# Nanobody mutations against a bacterial Fido domain-containing protein

Target, the Fido domain-containing protein: MIQFPTLEEALELHQNLIQHFGGTKGIRDPGLLESALFRPQTGYYKDLAQMAAALMESLLLNHPFVDGNKRTAFFLTDIFLRMNGWKIKIEPQVGYHFIKKNLTGAEVRLPQIDKWIRKHLRRLRSETVS

Starting nanobody, numbered sequentially along the chain: QVQLVESGGGLVQPGGSLRLSCAASGFFLRLYESSWVRQAPGEGFEWVSSIDLGGNTNDGDSAKGRFTTSRDDAKNTLYLQMSNLQPEDTGVYYCATSFFLIWDSPPPSWGQGTQVTVSS

Computed backbone of the complex, before any changes:
């Protein structure tokens, strides 16, 4: 059964991100957040990576918060994957540059996001550590 | 306000059992990775176990085969079931939650700890 973050969870995550990384608090339109959270649940997307890409694209395009939309889109997508046994595996510098480069300079669309997610997608289950 | 409160510690004889609880408020445990960490008197911190967002656990050497970590999402509470306790398990047990795992993460949030004492 695929797990999805709730509206309340997404709101709490955004508040946490603002608290830890800075920015202006607040939501512009809760309906835009709710719509973005629902998009991966519509049955249109064929697998977890496409659902994650749809979530990320919708958060970026809908821009539901006053501030921190790019960070929220990235972290909430990663949380969605981790709830379902996967993660985005990237080095910290790579993650920072992805957000800055792809979210400020080029059009960000679902096919590009899907391709990027699949490239970095790894199973969350850690290997046995002694 | 983020808060983690450990409870369930106490005095127990060698071979005994305890269940520790960590009640979280101000955030949802389900969204983050959480860990049990302990500190014996005069020692540094030792990682005991962690639980991921999907509920899968990863155990440290001291915990394997004896301790079980779980999370109750409805109660927003983390548990550590400890069995076959030995004097070496004496220490203060903390729960800790890591909020942002993949870049310049802030330090984890910690509870105040609960004392576990194993002695005859």
């Amino acid at each position: 059964m695929i797990q999805f973050p709730t509206l309340e969870e997404a709101l709490e995550l955004h508040q946490n991100l603002i608290q830890h990384f800075g920015g202006t608090k607040g939501i512009r339109d809760p309906g835009l957040l709710e719509s973005a959270l629902f998009r991966p649940q519509t049955g249109y997307y064929k697998d977890l990576a496409q659902m994650a890409a749809a979530l990320m694209e919708s958060l970026l395009l809908n821009h539901p918060f006053v501030d921190g939309n790019k960070r929220t889109a990235f972290f909430l997508t990663d949380i969605f994957l981790r709830m379902n046994g996967w993660k985005i595996k990237i080095e910290p510098q790579v993650g920072y540059h992805f957000i800055k480069k792809n979210l400020t300079g080029a059009e960000v669309r679902l096919p590009q996001i899907d391709k990027w997610i699949r490239k970095h997608l790894r199973r969350l289950r850690s290997e046995t550590v002694s | 306000q983020v808060q983690l409160v450990e409870s369930g510690g106490g005095l127990v004889q060698p071979g005994g059992s305890l269940r520790l609880s960590c009640a979280a408020s101000g955030f949802f445990l389900r969204l983050y990775e959480s860990s049990w960490v302990r500190q014996a008197p005069g020692e540094g911190f030792e990682w005991v176990s962690s639980i991921d967002l999907g509920g899968n656990t990863n155990d440290g050497d001291s915990a394997k085969g004896r301790f079980t970590t779980s999370r109750d999402d409805a109660k927003n509470t983390l548990y550590l079931q400890m069995s076959n306790l030995q004097p070496e398990d004496t220490g203060v047990y903390y729960c800790a939650t890591s909020f942002f795992l993949i870049w310049d993460s802030p330090p984890p949030s910690w509870g105040q700890g609960t004392q576990v004492t194993v002695s005859s």

Every structure here was modeled, so each effect on binding is a prediction rather than a measurement.

## Step 1: L101→I

L101→I in CDR3 left computed binding essentially unchanged. The leucine had only grazed the target's R82, whereas isoleucine packed against it, and the binder's I102 and W103 picked up target D78 and F21, respectively. These added contacts brought no clear benefit, and the starting design remained the incumbent.

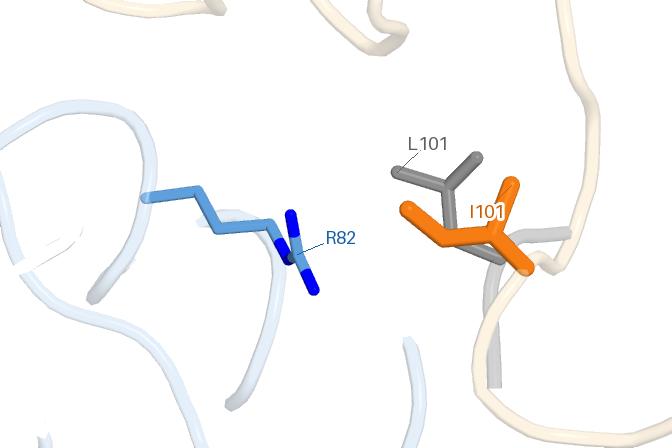
L101→I beside target R82, with the old side chain in gray, the new one in orange and target residues in blue. Dashes in these pictures mark polar contacts in a single prediction; only those that persist from model to model count as bonds in the text.

## Step 2: R30→T and D52→S

With R30→T in CDR1 and D52→S in CDR2, the design was a far poorer predicted binder. R30 had formed a salt bridge with target E9, hydrogen-bonded to the F4 backbone and rested on M83, while D52 had lain against target L124. The mutant could not be placed reliably on the target. Threonine lacks arginine's reach and charge, a plausible cause, but the serine may have contributed too. Both were discarded.

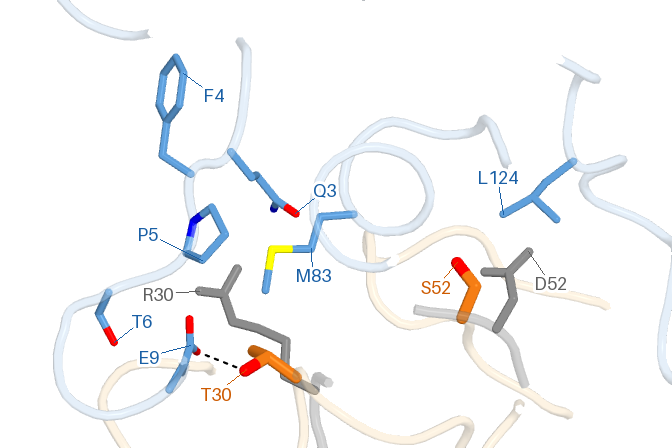
R30→T and D52→S, with target Q3, F4, P5, T6, E9, M83 and L124.

## Step 3: D52→N

The predicted effect of D52→N alone was neutral. Asparagine, similar to aspartate in size but uncharged, kept only a marginal contact with target L124. This suggested that neither the negative charge nor close packing on L124 was essential. The incumbent kept D52.

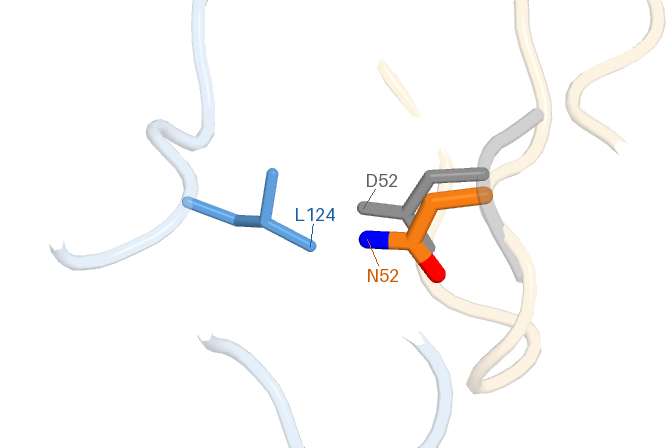
D52→N next to target L124.

## Step 4: F28→W

Computed binding went down with F28→W in CDR1. Phenylalanine had lain across the target's E8, E9 and E12. Tryptophan retained E9 and E12 but lost E8, and the binder's Y32 came away from target L13. The larger ring may have fitted this helix surface less well and disturbed the rest of the loop, and it was not kept.

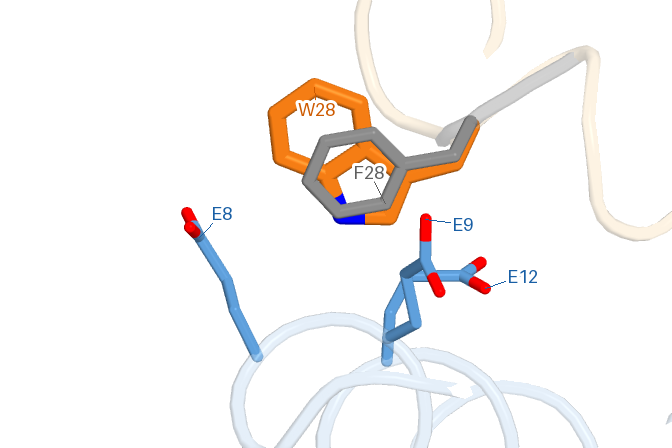
F28→W against target E8, E9 and E12.

## Step 5: F27→K

F27→K in CDR1 gave a better predicted binder and became the incumbent. Old and new side chains alike only brushed target E12, so the contact changes lay elsewhere. The binder's F28 gained a backbone hydrogen bond to E12, L31 packed on E12, and F99 reached target L13. Meanwhile, binder Y32, F100 and W103 lost their respective contacts with target L13, F75 and R71. A positive charge near the acidic helix may have helped, although no salt bridge appeared.

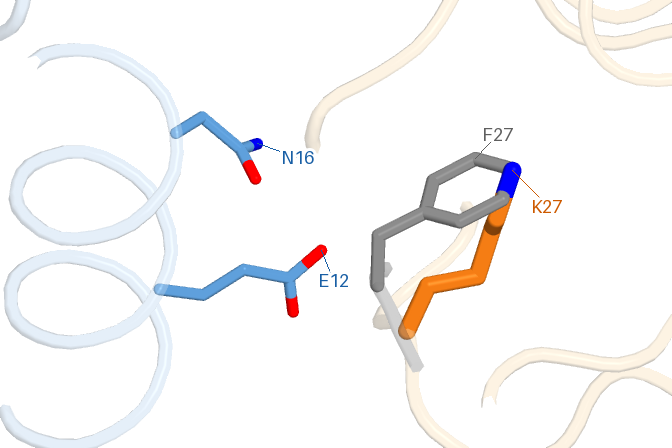
F27→K near target E12 and N16.

## Step 6: F28→L and L31→V

Combining F28→L with L31→V was expected to make a much weaker binder than the incumbent. L28 preserved the phenylalanine's contacts with target E8, E9 and E12, including the backbone hydrogen bond. The shorter V31 kept E9 but lost E12, and a backbone hydrogen bond between the binder's G54 and target R82 disappeared. Underfilling at position 31 was the likelier cause, though the pair could not prove it. Neither mutation was retained.

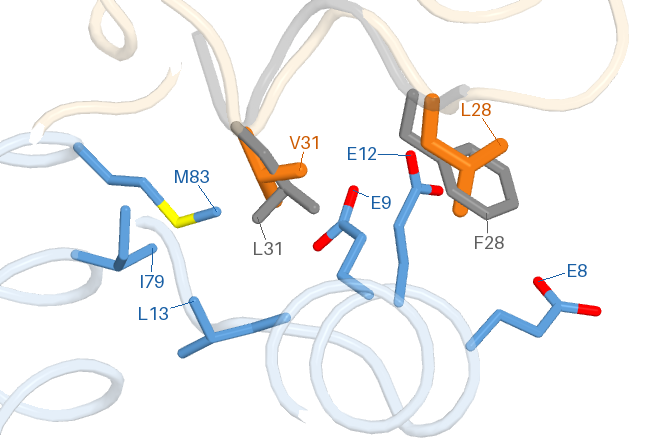
F28→L and L31→V, with target E8, E9, E12, L13, I79 and M83.

## Step 7: L31→I and G54→A

Computed binding went up with L31→I and G54→A, and both entered the incumbent. Isoleucine held on to target E9 and E12 and added hydrophobic packing against I79. In CDR2, A54 maintained the glycine's backbone hydrogen bond with target R82. Better filling at position 31 or a less flexible CDR2 could each account for the gain, and their shares were not separated.

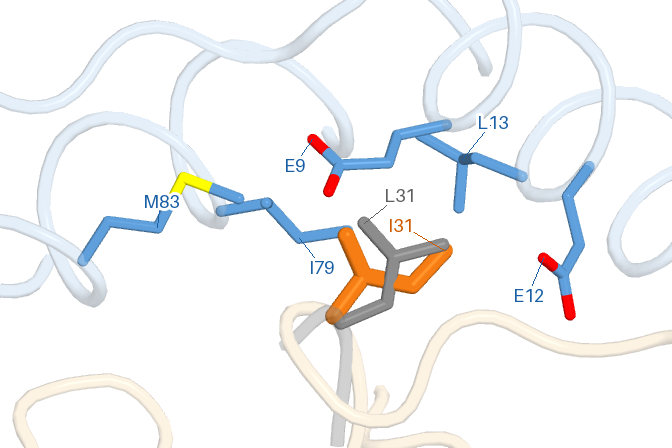
L31→I among target E9, E12, L13, I79 and M83.

## Step 8: W103→R and D104→V

W103→R and D104→V in CDR3 had no clear predicted effect. W103 had occupied a largely hydrophobic patch of target F74, F75, P92, G95, Y96 and I99, where arginine found no stable contact. D104 had hydrogen-bonded to and packed on target H20, which valine scarcely reached. The binder's L101 traded target H20 and F21 for D78, and I102 traded F74 for H20. The contacts did not explain why so much loss cost so little. The incumbent stood.

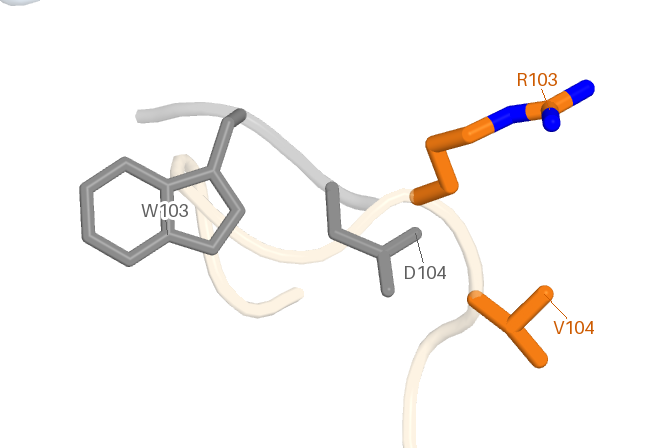
W103→R and D104→V, with the old binder overlaid on the new pose and no target residue near enough to draw.

## Step 9: R30→K

The predicted effect of R30→K was negative. Lysine preserved a hydrogen bond to target Q3 and the packing on M83, but lost the E9 salt bridge and the hydrogen bond to the F4 backbone. Positive charge alone was apparently insufficient, probably because arginine's broad guanidinium group can engage several partners at once. R30 stayed.

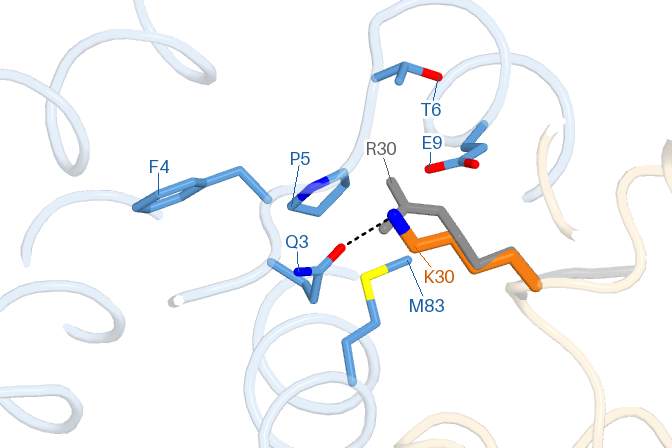
R30→K with target Q3, F4, P5, T6, E9 and M83.

## Step 10: F28→L and F100→S

Computed binding held about level with F28→L and F100→S, so the incumbent was unchanged. L28 reproduced the packing on target E8 and E9 and the backbone hydrogen bond to E12. F100, initially modeled near target H20 and F21, lay against R82 in the incumbent. Serine made only glancing contact with D78 and R82, and the binder's L101 lost target H20 and F21. Neither phenylalanine seemed indispensable, which added to the suspicion of V31 in step 6.

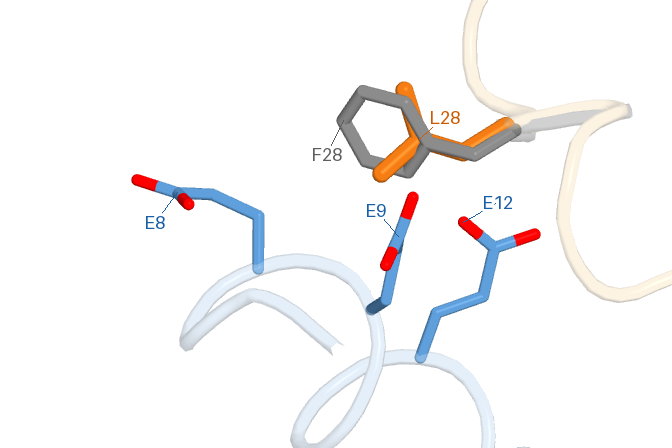
F28→L against target E8, E9 and E12.

## Step 11: D52→E

D52→E produced a poorer predicted binder and was dropped. Glutamate kept the charge but hardly met target L124, while the binder's A54 gained packing on target M83. Asparagine had also loosened the L124 contact, without a penalty, so the extra length of glutamate was a likelier problem than that loss.

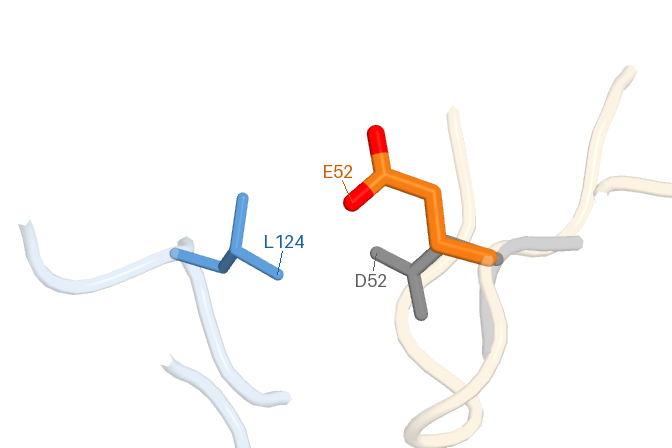
D52→E next to target L124.

## Step 12: D52→S and A54→S

The design carrying D52→S and A54→S was expected to be a weaker binder. S52 had no lasting contact to replace the one with target L124. S54 packed on target M83 but gave up the backbone hydrogen bond to R82. Either change might have unsettled CDR2, and the incumbent kept D52 and A54.

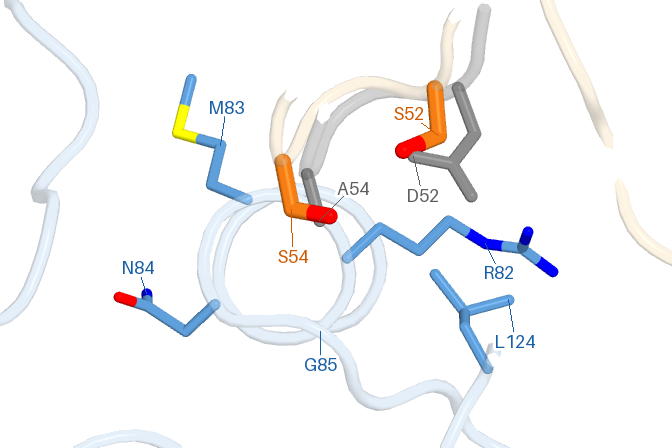
D52→S and A54→S, with target R82, M83, N84, G85 and L124.

## Step 13: G26→K and I31→F

G26→K with I31→F sent computed binding sharply down. K26 formed a salt bridge with target E12, which glycine had only skimmed. F31 kept target E9 and I79 and reached L76 and M83, but left E12. The binder's F28 exchanged its backbone hydrogen bond to E12 for packing, and Y32 lost both its packing on E12 and its hydrogen bond to target N16. The bulky ring may have displaced CDR1, or the loop may have needed glycine's flexibility. Both mutations were set aside.

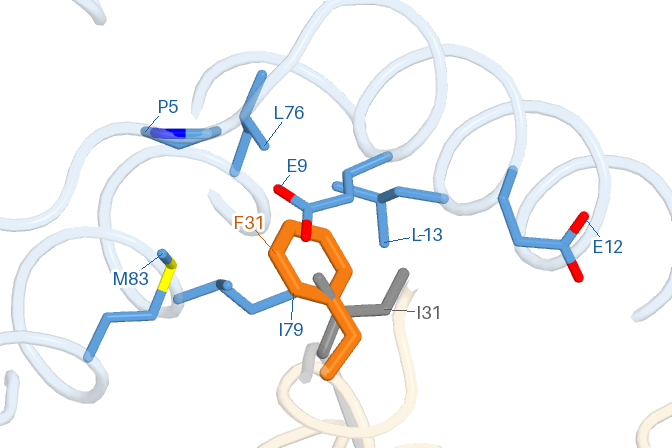
I31→F among target P5, E9, E12, L13, L76, I79 and M83.

## Step 14: F28→H and F100→D

F28→H and F100→D together were expected to make a stronger binder, and this design became the incumbent. H28 lost target E8 but kept the E9 packing and the backbone hydrogen bond to E12, and added a side-chain hydrogen bond to E12. D100 still packed on target R82 and also formed a salt bridge with it, while the binder's L101 lost target H20. Each mutation gave a charged target residue a polar partner in place of a nonpolar ring, so either or both could have driven the gain.

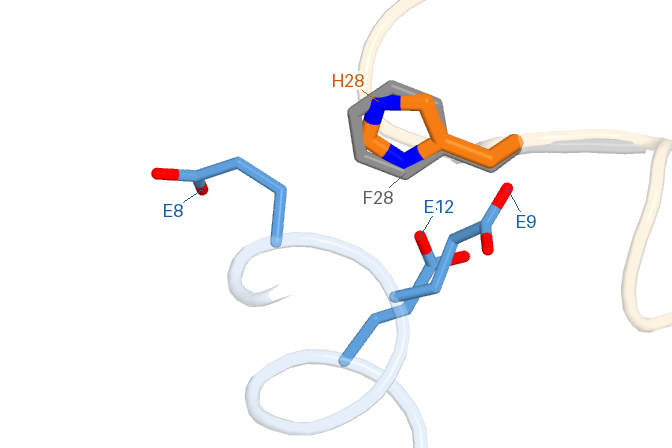
F28→H against target E8, E9 and E12.

## Step 15: R30→K and L53→G

The predicted effect of R30→K with L53→G was strongly negative, and no dependable bound pose emerged. R30 had tied together target Q3, F4, E9 and M83, and L53 had covered I79, R82 and M83. Lysine had already been unfavorable alone in step 9, and removing the leucine side chain probably deepened the loss. The incumbent was retained.

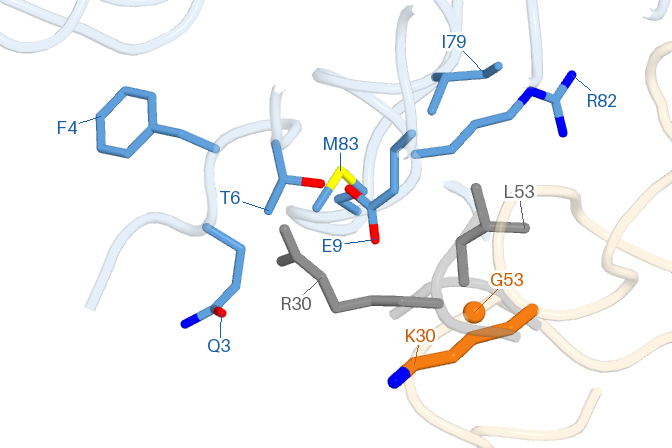
R30→K and L53→G, with target Q3, F4, T6, E9, I79, R82 and M83.

## The resulting design

The best design came from step 14 and carried F27→K, F28→H, L31→I, G54→A and F100→D. It was a far better predicted binder than the starting nanobody, with a confidently modeled interface.

Its sequence: QVQLVESGGGLVQPGGSLRLSCAASGKHLRIYESSWVRQAPGEGFEWVSSIDLAGNTNDGDSAKGRFTTSRDDAKNTLYLQMSNLQPEDTGVYYCATSFDLIWDSPPPSWGQGTQVTVSS

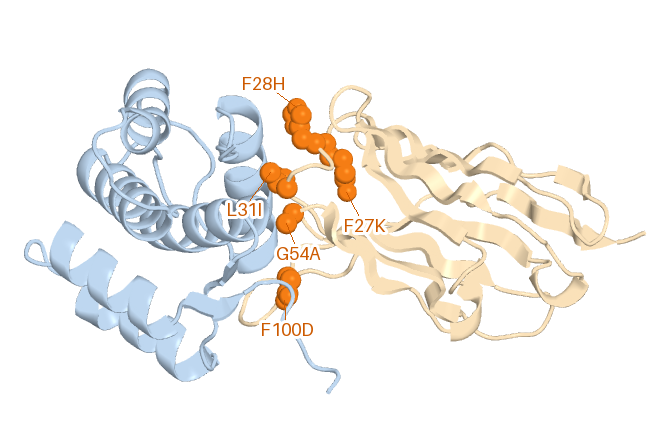
The whole final complex, with the target in pale blue, the binder in pale orange and side chains that differ from the start as orange spheres.

## What this target wants from a binder

Along the target's acidic E9 and E12, the predictions favored basic and hydrogen-bonding residues in CDR1. Single mutations supported arginine at binder position 30, which bridged E9 and the N-terminal Q3 and F4, and lysine at 27. Binder H28 and Y32 supplied hydrogen bonds to E12, with Y32 also reaching target N16.

Around target I79, R82 and M83, the favored design placed medium-sized aliphatic side chains at binder positions 31 and 53, a backbone hydrogen bond from A54, and an aspartate at 100 to pair with R82. The support for H28, I31, A54 and D100 came from paired mutations. Near target L124, binder position 52 accepted aspartate or asparagine.

In CDR3, binder L101, I102 and W103 covered a hydrophobic surface that included target F21, F74 and F75, while D104 hydrogen-bonded to target H20. This region appeared more forgiving, since replacing W103 and D104 together barely changed computed binding.

The predictions argued against tryptophan at binder position 28, lysine at 30 and glutamate at 52. On less direct evidence from pairs, they also disfavored threonine at 30, valine or phenylalanine at 31, lysine at 26, serine at 52 or 54, and glycine at 53.